Client: The target is phage tail assembly chaperone G from Bacillaceae: MKIVFKNVEQVDGEIKVNEKVFTIPHANAKHYRQLLKFDETIDYSNMGVEEHDELVGFVCDVFQNQFTIDEFYEGIPAHETVGTLINVFAFVRTGKTPEQLMADQEEEKEKNA

The starting minibinder is: QQSYEESFRFLISIAGFLLQKYYPDEDELSEEQLRFLREEMNVVYEEYGYPYIDEDDIEDAIEEVRERRRRRRRRRRRQ

Predicted structure:
């Protein structure tokens, strides 16, 4: 799984975007266990800053703390935040990226066709 | 069986995220808004390959999340 941070900087009056890529080969059972606790305790439809920070902290843990919570909030575009959390949740639940899941679906359709 | 319960918990999380994203302040949703949520959840669900969850399960997840939101908002108004 990978996550891409897109930091905006101003250099000599120009706006520039710097990309930084982080990867992780798999999540651990401890991350799956933590996700089950979130399912019991967090109302995903009504999260405040504390709940959001908790989920972002979880993302940091899944990525072996290659980045901090603040670095996540600075690096992930605001409109990509929900999709990023969903991708990490799916990765922790299945062990597969969206690309791998889509590839598996195509293979299953061909077997059944 | 375990796979189905995990899939439903995932649907609950997706419904929650999308409801907050698109309708953070709405207590009630129109039929058009509900159709939009169901379609968005189908797109997300297909992307992640949780096959054979049916549309009733998607609707049940949305309703569960909406009911949780109504309960919390009722308590706030009473305080």
């Amino acid at each position: 799984m990978k996550i891409v941070f897109k930091n905006v900087e101003q250099v000599d009056g120009e706006i520039k975007v710097n990309e930084k890529v982080f990867t992780i080969p798999h999540a651990n059972a401890k991350h799956y266990r933590q996700l089950l606790k979130f399912d019991e305790t967090i109302d995903y439809s009504n999260m405040g800053v504390e709940e959001h920070d908790e989920l972002v902290g979880f993302v940091c843990d899944v990525f072996q703390n290659q980045f901090t919570i603040d670095e996540f909030y600075e690096g992930i575009p605001a409109h990509e935040t929900v999709g990023t959390l969903i991708n990490v949740f799916a990765f922790v639940r299945t062990g597969k990226t969206p690309e791998q899941l889509m590839a598996d679906q195509e293979e299953e359709k061909e077997k059944n066709a | 069986q375990q796979s189905y319960e995990e899939s439903f918990r995932f649907l609950i999380s997706i419904a929650g995220f999308l409801l907050q994203k698109y309708y953070p302040d709405e207590d009630e949703l129109s039929e058009e808004q509900l159709r939009f949520l169901r379609e968005e959840m189908n797109v997300v669900y297909e992307e992640y390959g949780y096959p054979y969850i049916d549309e009733d399960d998607i609707e049940d997840a949305i309703e569960e999340v909406r009911e949780r939101r109504r309960r919390r908002r009722r308590r706030r108004r009473r305080q």

Consultant: Every structure and binding effect discussed here is a prediction, and none has been measured.

Client: Does the binder mutant Phe17→Asp/Glu47→Ile gain or lose affinity compared with the starting design?

Consultant: It loses a great deal of predicted affinity, so the starting design remains the current lead. Phe17, on the binder's first helix, sits in a hydrophobic patch formed by target Tyr44, Met47, Leu55, Val82, Leu85, Ile86 and Phe89. Glu47, on its second helix, only grazes target Pro98 and Met102. The mutant cannot be placed reliably on the target. Putting a charge into that oily patch is the likelier cause, though the two changes are not separated.

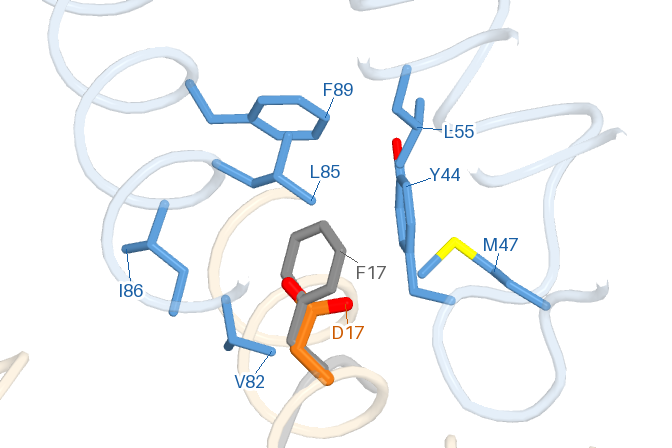
Phe17→Asp laid onto the earlier design's pose, with the old side chain in gray, the new one in orange, and target residues including Tyr44, Val82 and Phe89 in blue. Here and below, any dashes link polar atoms that lie close in one sampled model; the discussion ignores those that don't recur across predictions.

Client: True or false: with Glu47→Thr/Tyr48→Ile, the binder no longer binds as well as the current lead.

Consultant: False; it is predicted to bind about as well, and neither change is kept. On the binder's second helix, Tyr48 hydrogen-bonds to target Asn87 and rests against Ile86, Ala90, Pro98 and Leu101. Isoleucine loses the bond and only skims that surface, while binder Thr47 stays peripheral. The contacts do not explain why so much can be lost at so little cost.

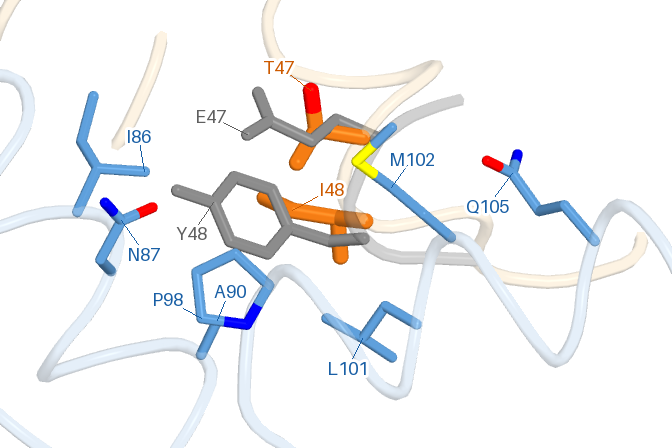
Tyr48→Ile and Glu47→Thr, with target Ile86, Asn87, Ala90, Pro98 and Leu101.

Client: Does Arg9→Lys/Gly49→Tyr weaken or strengthen binding?

Consultant: Neither; modelled binding is steady, and the current lead stays. Arg9, on the binder's first helix, lies against target Leu36 and Asp39. Lysine gives up Leu36 but keeps a positive charge beside the acidic Asp39, which may be enough. In the binder's loop, Gly49 brushes target Gln105, and tyrosine finds no lasting partner.

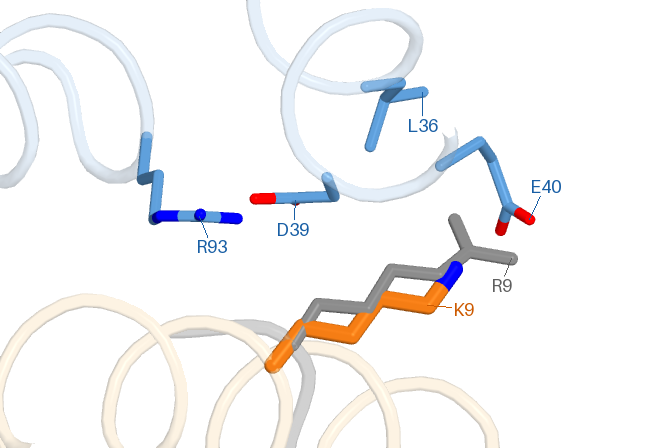
Arg9→Lys, with target Leu36, Asp39, Glu40 and Arg93.

Client: What is the expected outcome of Arg68→Lys/Arg76→Lys?

Consultant: Binding is expected to be comparable to the current lead, so both changes are dropped. They conserve charge on the binder's third helix, at the edge of the interface. Lys68 grazes target Asp39 and Ile42, where arginine has no stable contact, and binder position 76 just reaches target Asn46 with either side chain.

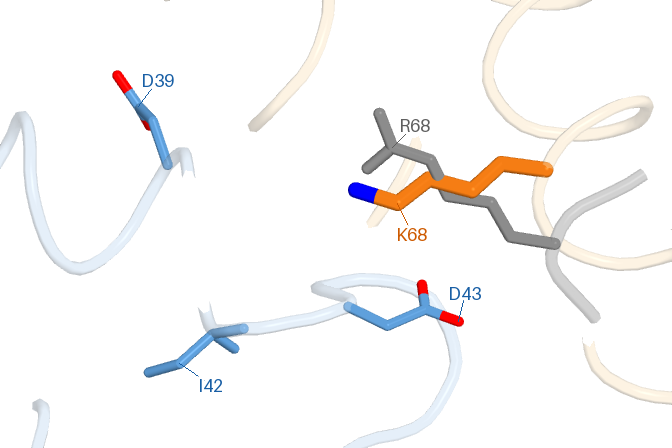
Arg68→Lys, with target Asp39, Ile42 and Asp43.

Client: In your opinion, does Ile12→Val/Ser13→Lys push affinity up or down?

Consultant: Down, by the prediction, and the current lead stands. On the binder's first helix, Ile12 lightly touches target Tyr44, while Ser13 fits against Tyr44 and Phe89. The mutant has no dependable bound arrangement. A long, charged lysine probably fits poorly where a small serine meets aromatic rings, although valine may contribute.

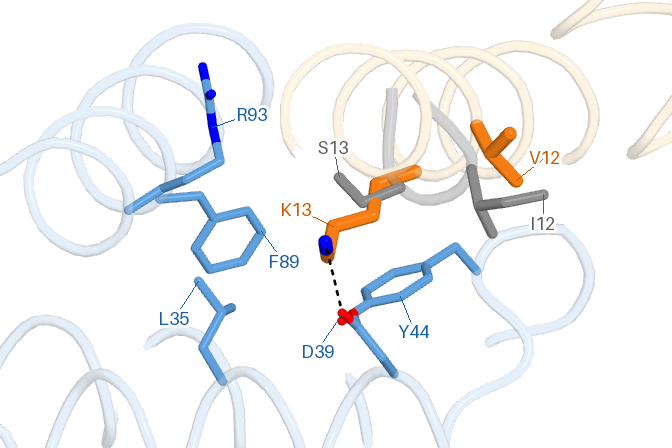
Ser13→Lys and Ile12→Val, with target Asp39, Tyr44, Phe89 and Arg93.

Client: Tell me plainly whether Phe17→Ile/Tyr50→Arg helps or harms binding.

Consultant: It harms predicted binding and is set aside. Binder Ile17 is still hydrophobic, but reaches only target Tyr44 and Val82, suggesting that the patch needs a larger side chain to fill it. The binder's loop also loses its contact with target Thr94 when Tyr50 becomes arginine, and binder Glu6 comes away from target Tyr32 and Arg93. Any of these losses could matter.

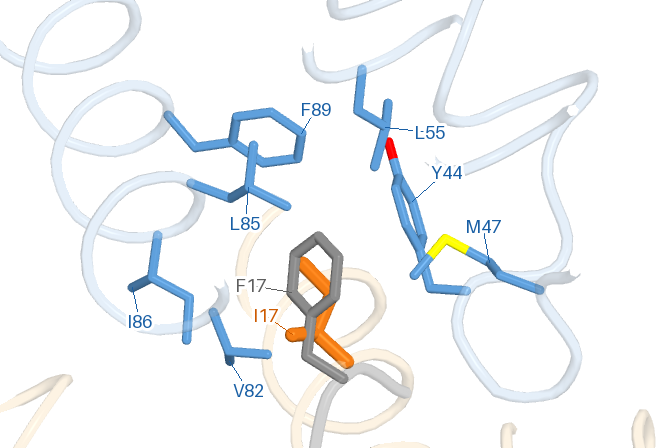
Phe17→Ile, with target Tyr44, Met47, Val82, Ile86 and Phe89.

Client: Does the Glu46→Asp/Arg69→Asp mutant gain or lose affinity?

Consultant: It loses heavily in computed affinity, so the current lead is unchanged. Glu46, on the binder's second helix, scarcely reaches target Gln105, whereas Arg69, on its third, hydrogen-bonds to the backbone of target Ser45. No trustworthy placement emerges for the mutant. Aspartate cannot donate that bond and might be repelled by target Asp43, so I suspect Arg69→Asp, without proof.

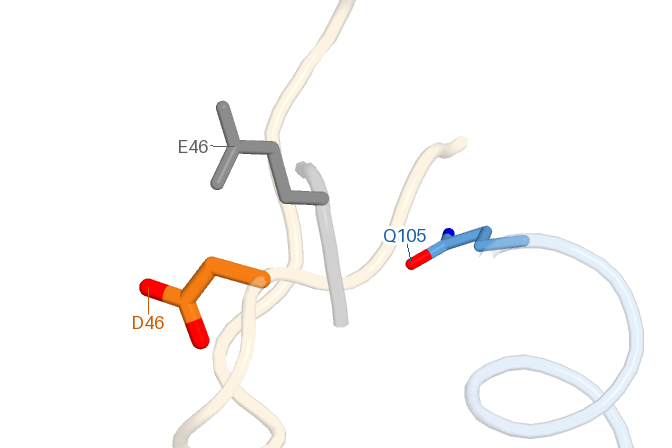
Glu46→Asp, with target Gln105.

Client: True or false: with Phe10→Ala/Glu47→Arg, the binder no longer binds as well as the current lead.

Consultant: False; it is predicted to bind better, and this mutant becomes the current lead. Phe10, on the binder's first helix, lies against target Ile86, Ala90 and Arg93, and alanine keeps only Arg93. Binder Arg47 grazes target Pro98 and Met102, as glutamate does. Binder Glu6 also stops packing against target Tyr32 and Arg93, and binder Ser13 leaves target Phe89. These losses do not explain the gain; relief of crowding or a more suitable charge is only a possibility.

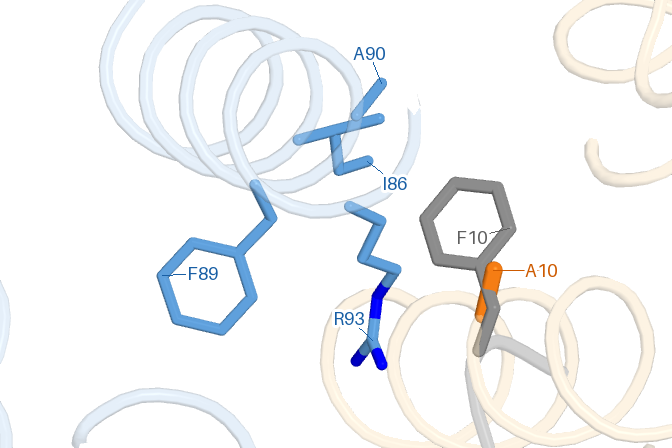
Phe10→Ala, with target Ile86, Phe89, Ala90 and Arg93.

Client: Does Glu46→Met/Arg73→Asn weaken or strengthen binding?

Consultant: Neither; predicted binding holds level, and the changes are not carried forward. Binder position 46 goes from brushing target Met102 to making a backbone hydrogen bond with target Gln105. On the binder's third helix, Asn73 loses arginine's faint contact with target Asn46. Binder Arg9 gains a salt bridge to target Asp39, but exposed polar contacts compete with water and may add little.

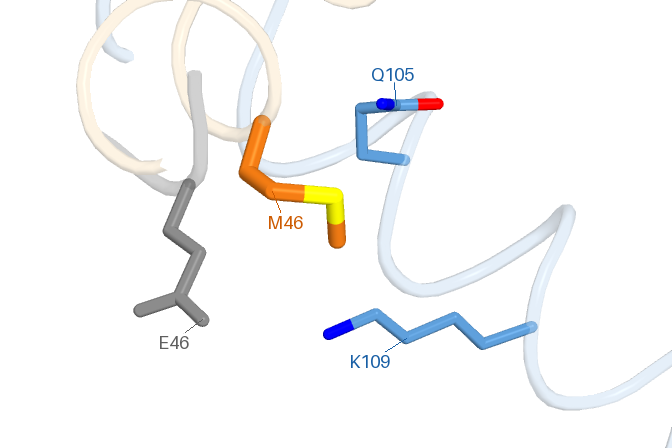
Glu46→Met, with target Gln105 and Lys109.

Client: Give me the expected outcome of Gln20→Asn/Gly49→Tyr.

Consultant: Binding is expected to improve, and both changes enter the current lead. On the binder's first helix, the shorter Asn20 lets go of target Asn46 but keeps glutamine's contacts with Ser45 and Met47, including the hydrogen bond to the Met47 backbone. Binder Tyr49 skims target Gln105 and Glu108, where glycine skims Leu101, Met102 and Gln105. Nearby, binder Glu46 gains a backbone hydrogen bond with target Gln105, and binder Tyr48 settles against target Leu101. That region may sit better, but Gly49→Tyr brings no gain in its earlier pairing, so neither change earns sole credit.

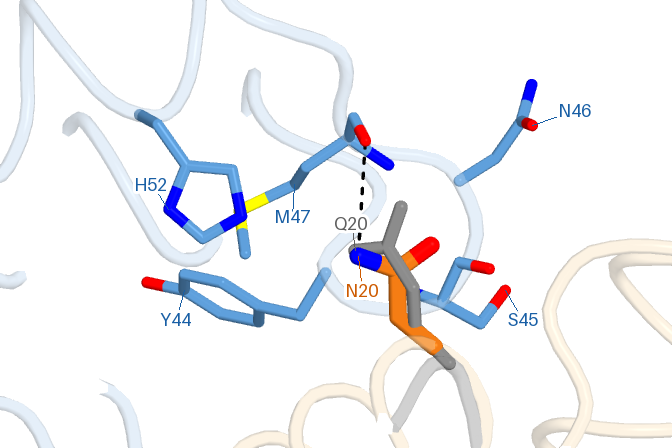
Gln20→Asn, with target Ser45, Asn46, Met47 and His52.

Client: Would you say Gln2→Met/Asn20→Phe moves affinity up or down?

Consultant: Neither direction, the prediction suggests, so the current lead stays. Near the binder's N-terminus, Met2 rests on target Arg93 and Thr94, where glutamine hardly reaches Thr94. Binder Phe20 gives up the hydrogen bond to target Met47 but adds packing against His52 and Val82. Binder Gly16 and Arg69 gain contacts with target Ser45, while binder Ile14 leaves target Ile86. The gains and losses may cancel.

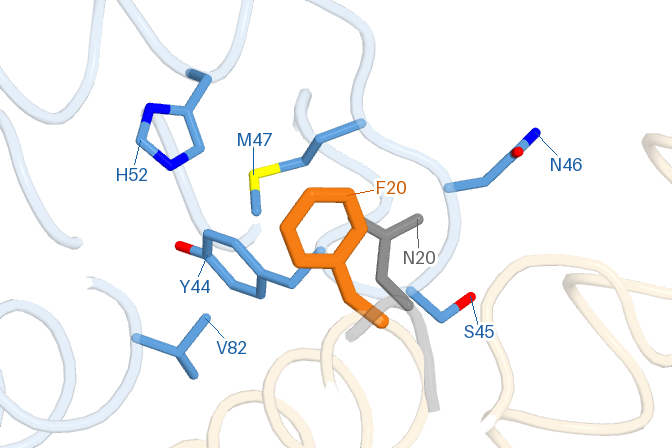
Asn20→Phe, with target Ser45, Met47, His52 and Val82.

Client: Plainly, does Ala10→Val/Arg72→Met help or harm?

Consultant: It harms modelled binding badly and is discarded. Arg72, on the binder's third helix, packs against target Asp43 and forms a salt bridge with it; methionine offers that acid no polar partner and hardly touches it. Binder Val10 still meets target Arg93, but binder Ser13 loses its hydrogen bond to that residue. New contacts with target Asp39, Ser45 and Asn46 do not compensate. The neglected Asp43, valine's poorer fit in a helix, or both could be responsible.

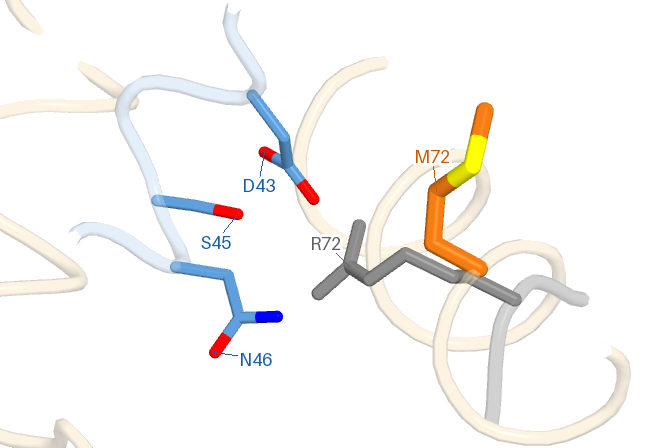
Arg72→Met, with target Asp43, Ser45 and Asn46.

Client: Explain whether Asn20→Phe/Val65→Ala gains or loses affinity.

Consultant: Neither; computed affinity is conserved, and the current lead remains. Binder Phe20 again trades a hydrogen bond for contact with target His52 and Val82. Position 65, on the binder's third helix, grazes target Ser45 before and after. Binder Arg72 loses its salt bridge with target Asp43, which suggests that the bridge itself is dispensable.

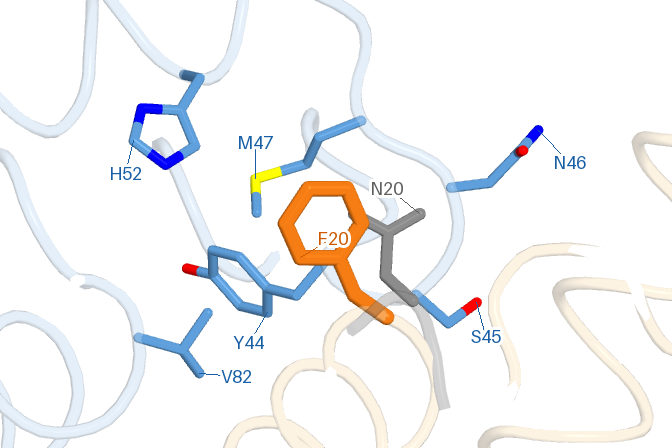
Asn20→Phe, with target Tyr44, Ser45, Met47, His52 and Val82.

Client: True or false: with Phe17→His/Arg72→Tyr, the binder no longer binds as well as the current lead.

Consultant: True, it is predicted to bind far less well, and neither change is kept. Binder Phe17 in the hydrophobic patch and binder Arg72 beside target Asp43 are both replaced, and no convincing complex results. Histidine is aromatic but probably too small and polar for the patch, while tyrosine may be too bulky beside the acid. Their shares cannot be separated.

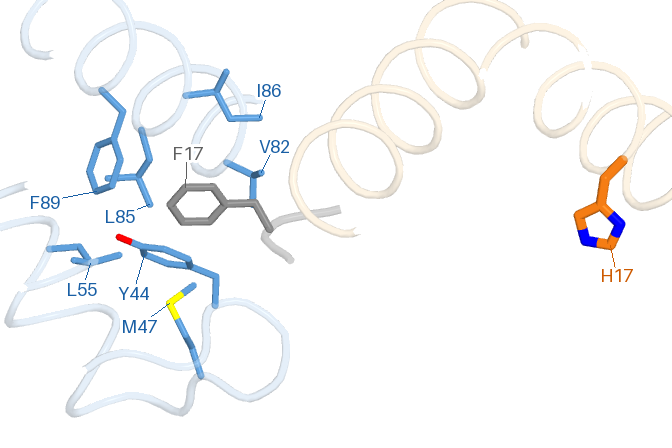
Phe17→His laid onto the earlier design's pose, with target Tyr44, Met47, Val82 and Phe89.

Client: Does Asn20→Phe/Arg72→Thr weaken or strengthen binding?

Consultant: It strengthens predicted binding, making this mutant the current lead. Binder Phe20 once more loses the hydrogen bond while covering target Ser45, Met47, His52 and Val82. Binder Thr72 replaces the salt bridge with a hydrogen bond to target Asp43 and also meets Asn46. Binder Arg73 now hydrogen-bonds to target Asn46 and binder Arg69 rests on target Ser45, though binder Ile14 leaves target Ile86. A short polar side chain may let the third helix sit closer. Since the other Phe20 mutants are neutral, Thr72 or the combination probably matters, but threonine is not tested alone.

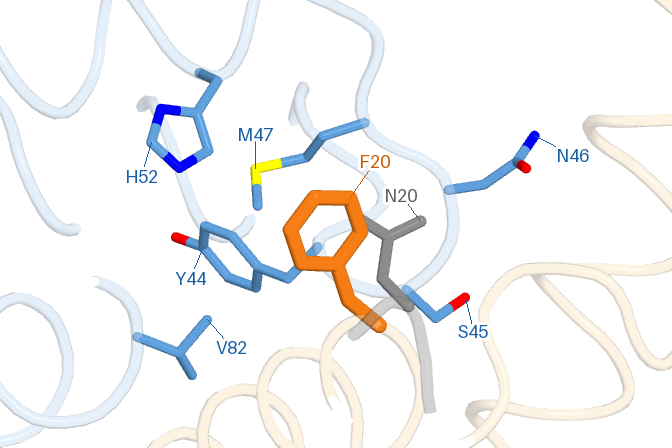
Asn20→Phe, with target Ser45, Asn46, Met47, His52 and Val82.

Client: What outcome is expected for Phe20→His/Tyr50→Met?

Consultant: Binding is expected to be impaired, so the current lead holds. Binder His20 keeps target Ser45 and Met47 and hydrogen-bonds to His52, but no longer reaches Val82. Binder Met50 loses tyrosine's contact with target Thr94. Reduced packing at either site could account for the decline.

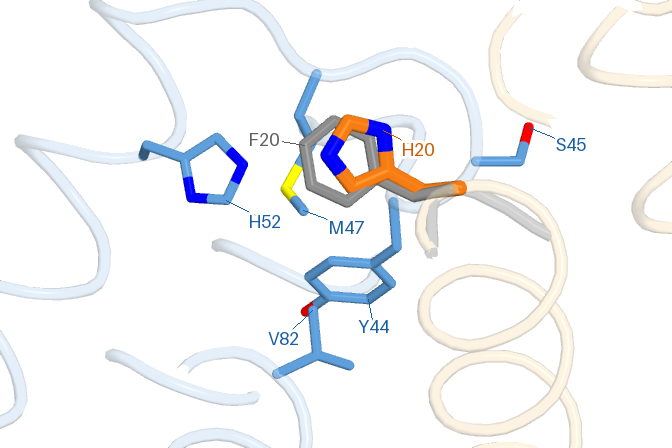
Phe20→His, with target Ser45, Met47, His52 and Val82.

Client: Which design is best overall?

Consultant: The one carrying Phe10→Ala/Gln20→Phe/Glu47→Arg/Gly49→Tyr/Arg72→Thr. It is predicted to bind far better than the starting design, with a confidently modelled interface. Its sequence is: QQSYEESFRALISIAGFLLFKYYPDEDELSEEQLRFLREEMNVVYERYYYPYIDEDDIEDAIEEVRERRRRTRRRRRRQ

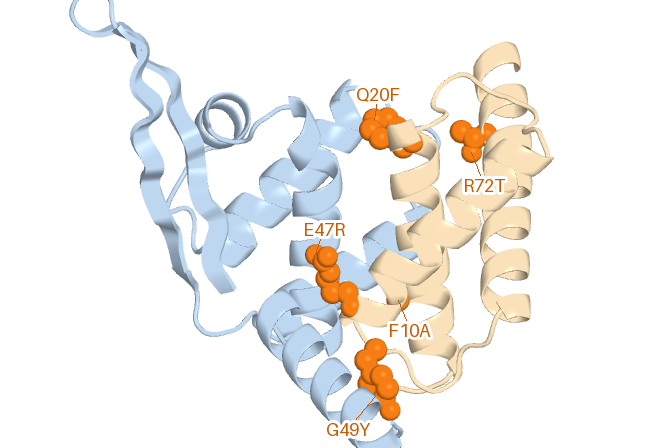
The whole final complex, with the target in pale blue, the binder in pale orange, and side chains that differ from the start as orange spheres.

Client: What does this target want from a binder?

Consultant: Above all, the predictions favor phenylalanine at binder position 17, filling the hydrophobic patch around target Tyr44, Val82 and Phe89. On the same binder helix, they favor small residues at 10 and 13, and at 20 either phenylalanine for packing or asparagine for a hydrogen bond to the target backbone.

Along the target loop from Asp43 to Asn46, they favor hydrogen-bond donors: binder Arg69, Thr72 and Arg73. Binder Tyr50 against target Thr94 also seems worth keeping, whereas binder positions 47 to 49 tolerate variety, and lysine can stand in at 9, 68 and 76.

The predictions argue against aspartate, isoleucine or histidine at binder position 17, lysine at 13, valine at 10, aspartate at 69, and methionine or tyrosine at 72. Each of these is an inference from paired changes, and added contacts alone do not guarantee better predicted binding.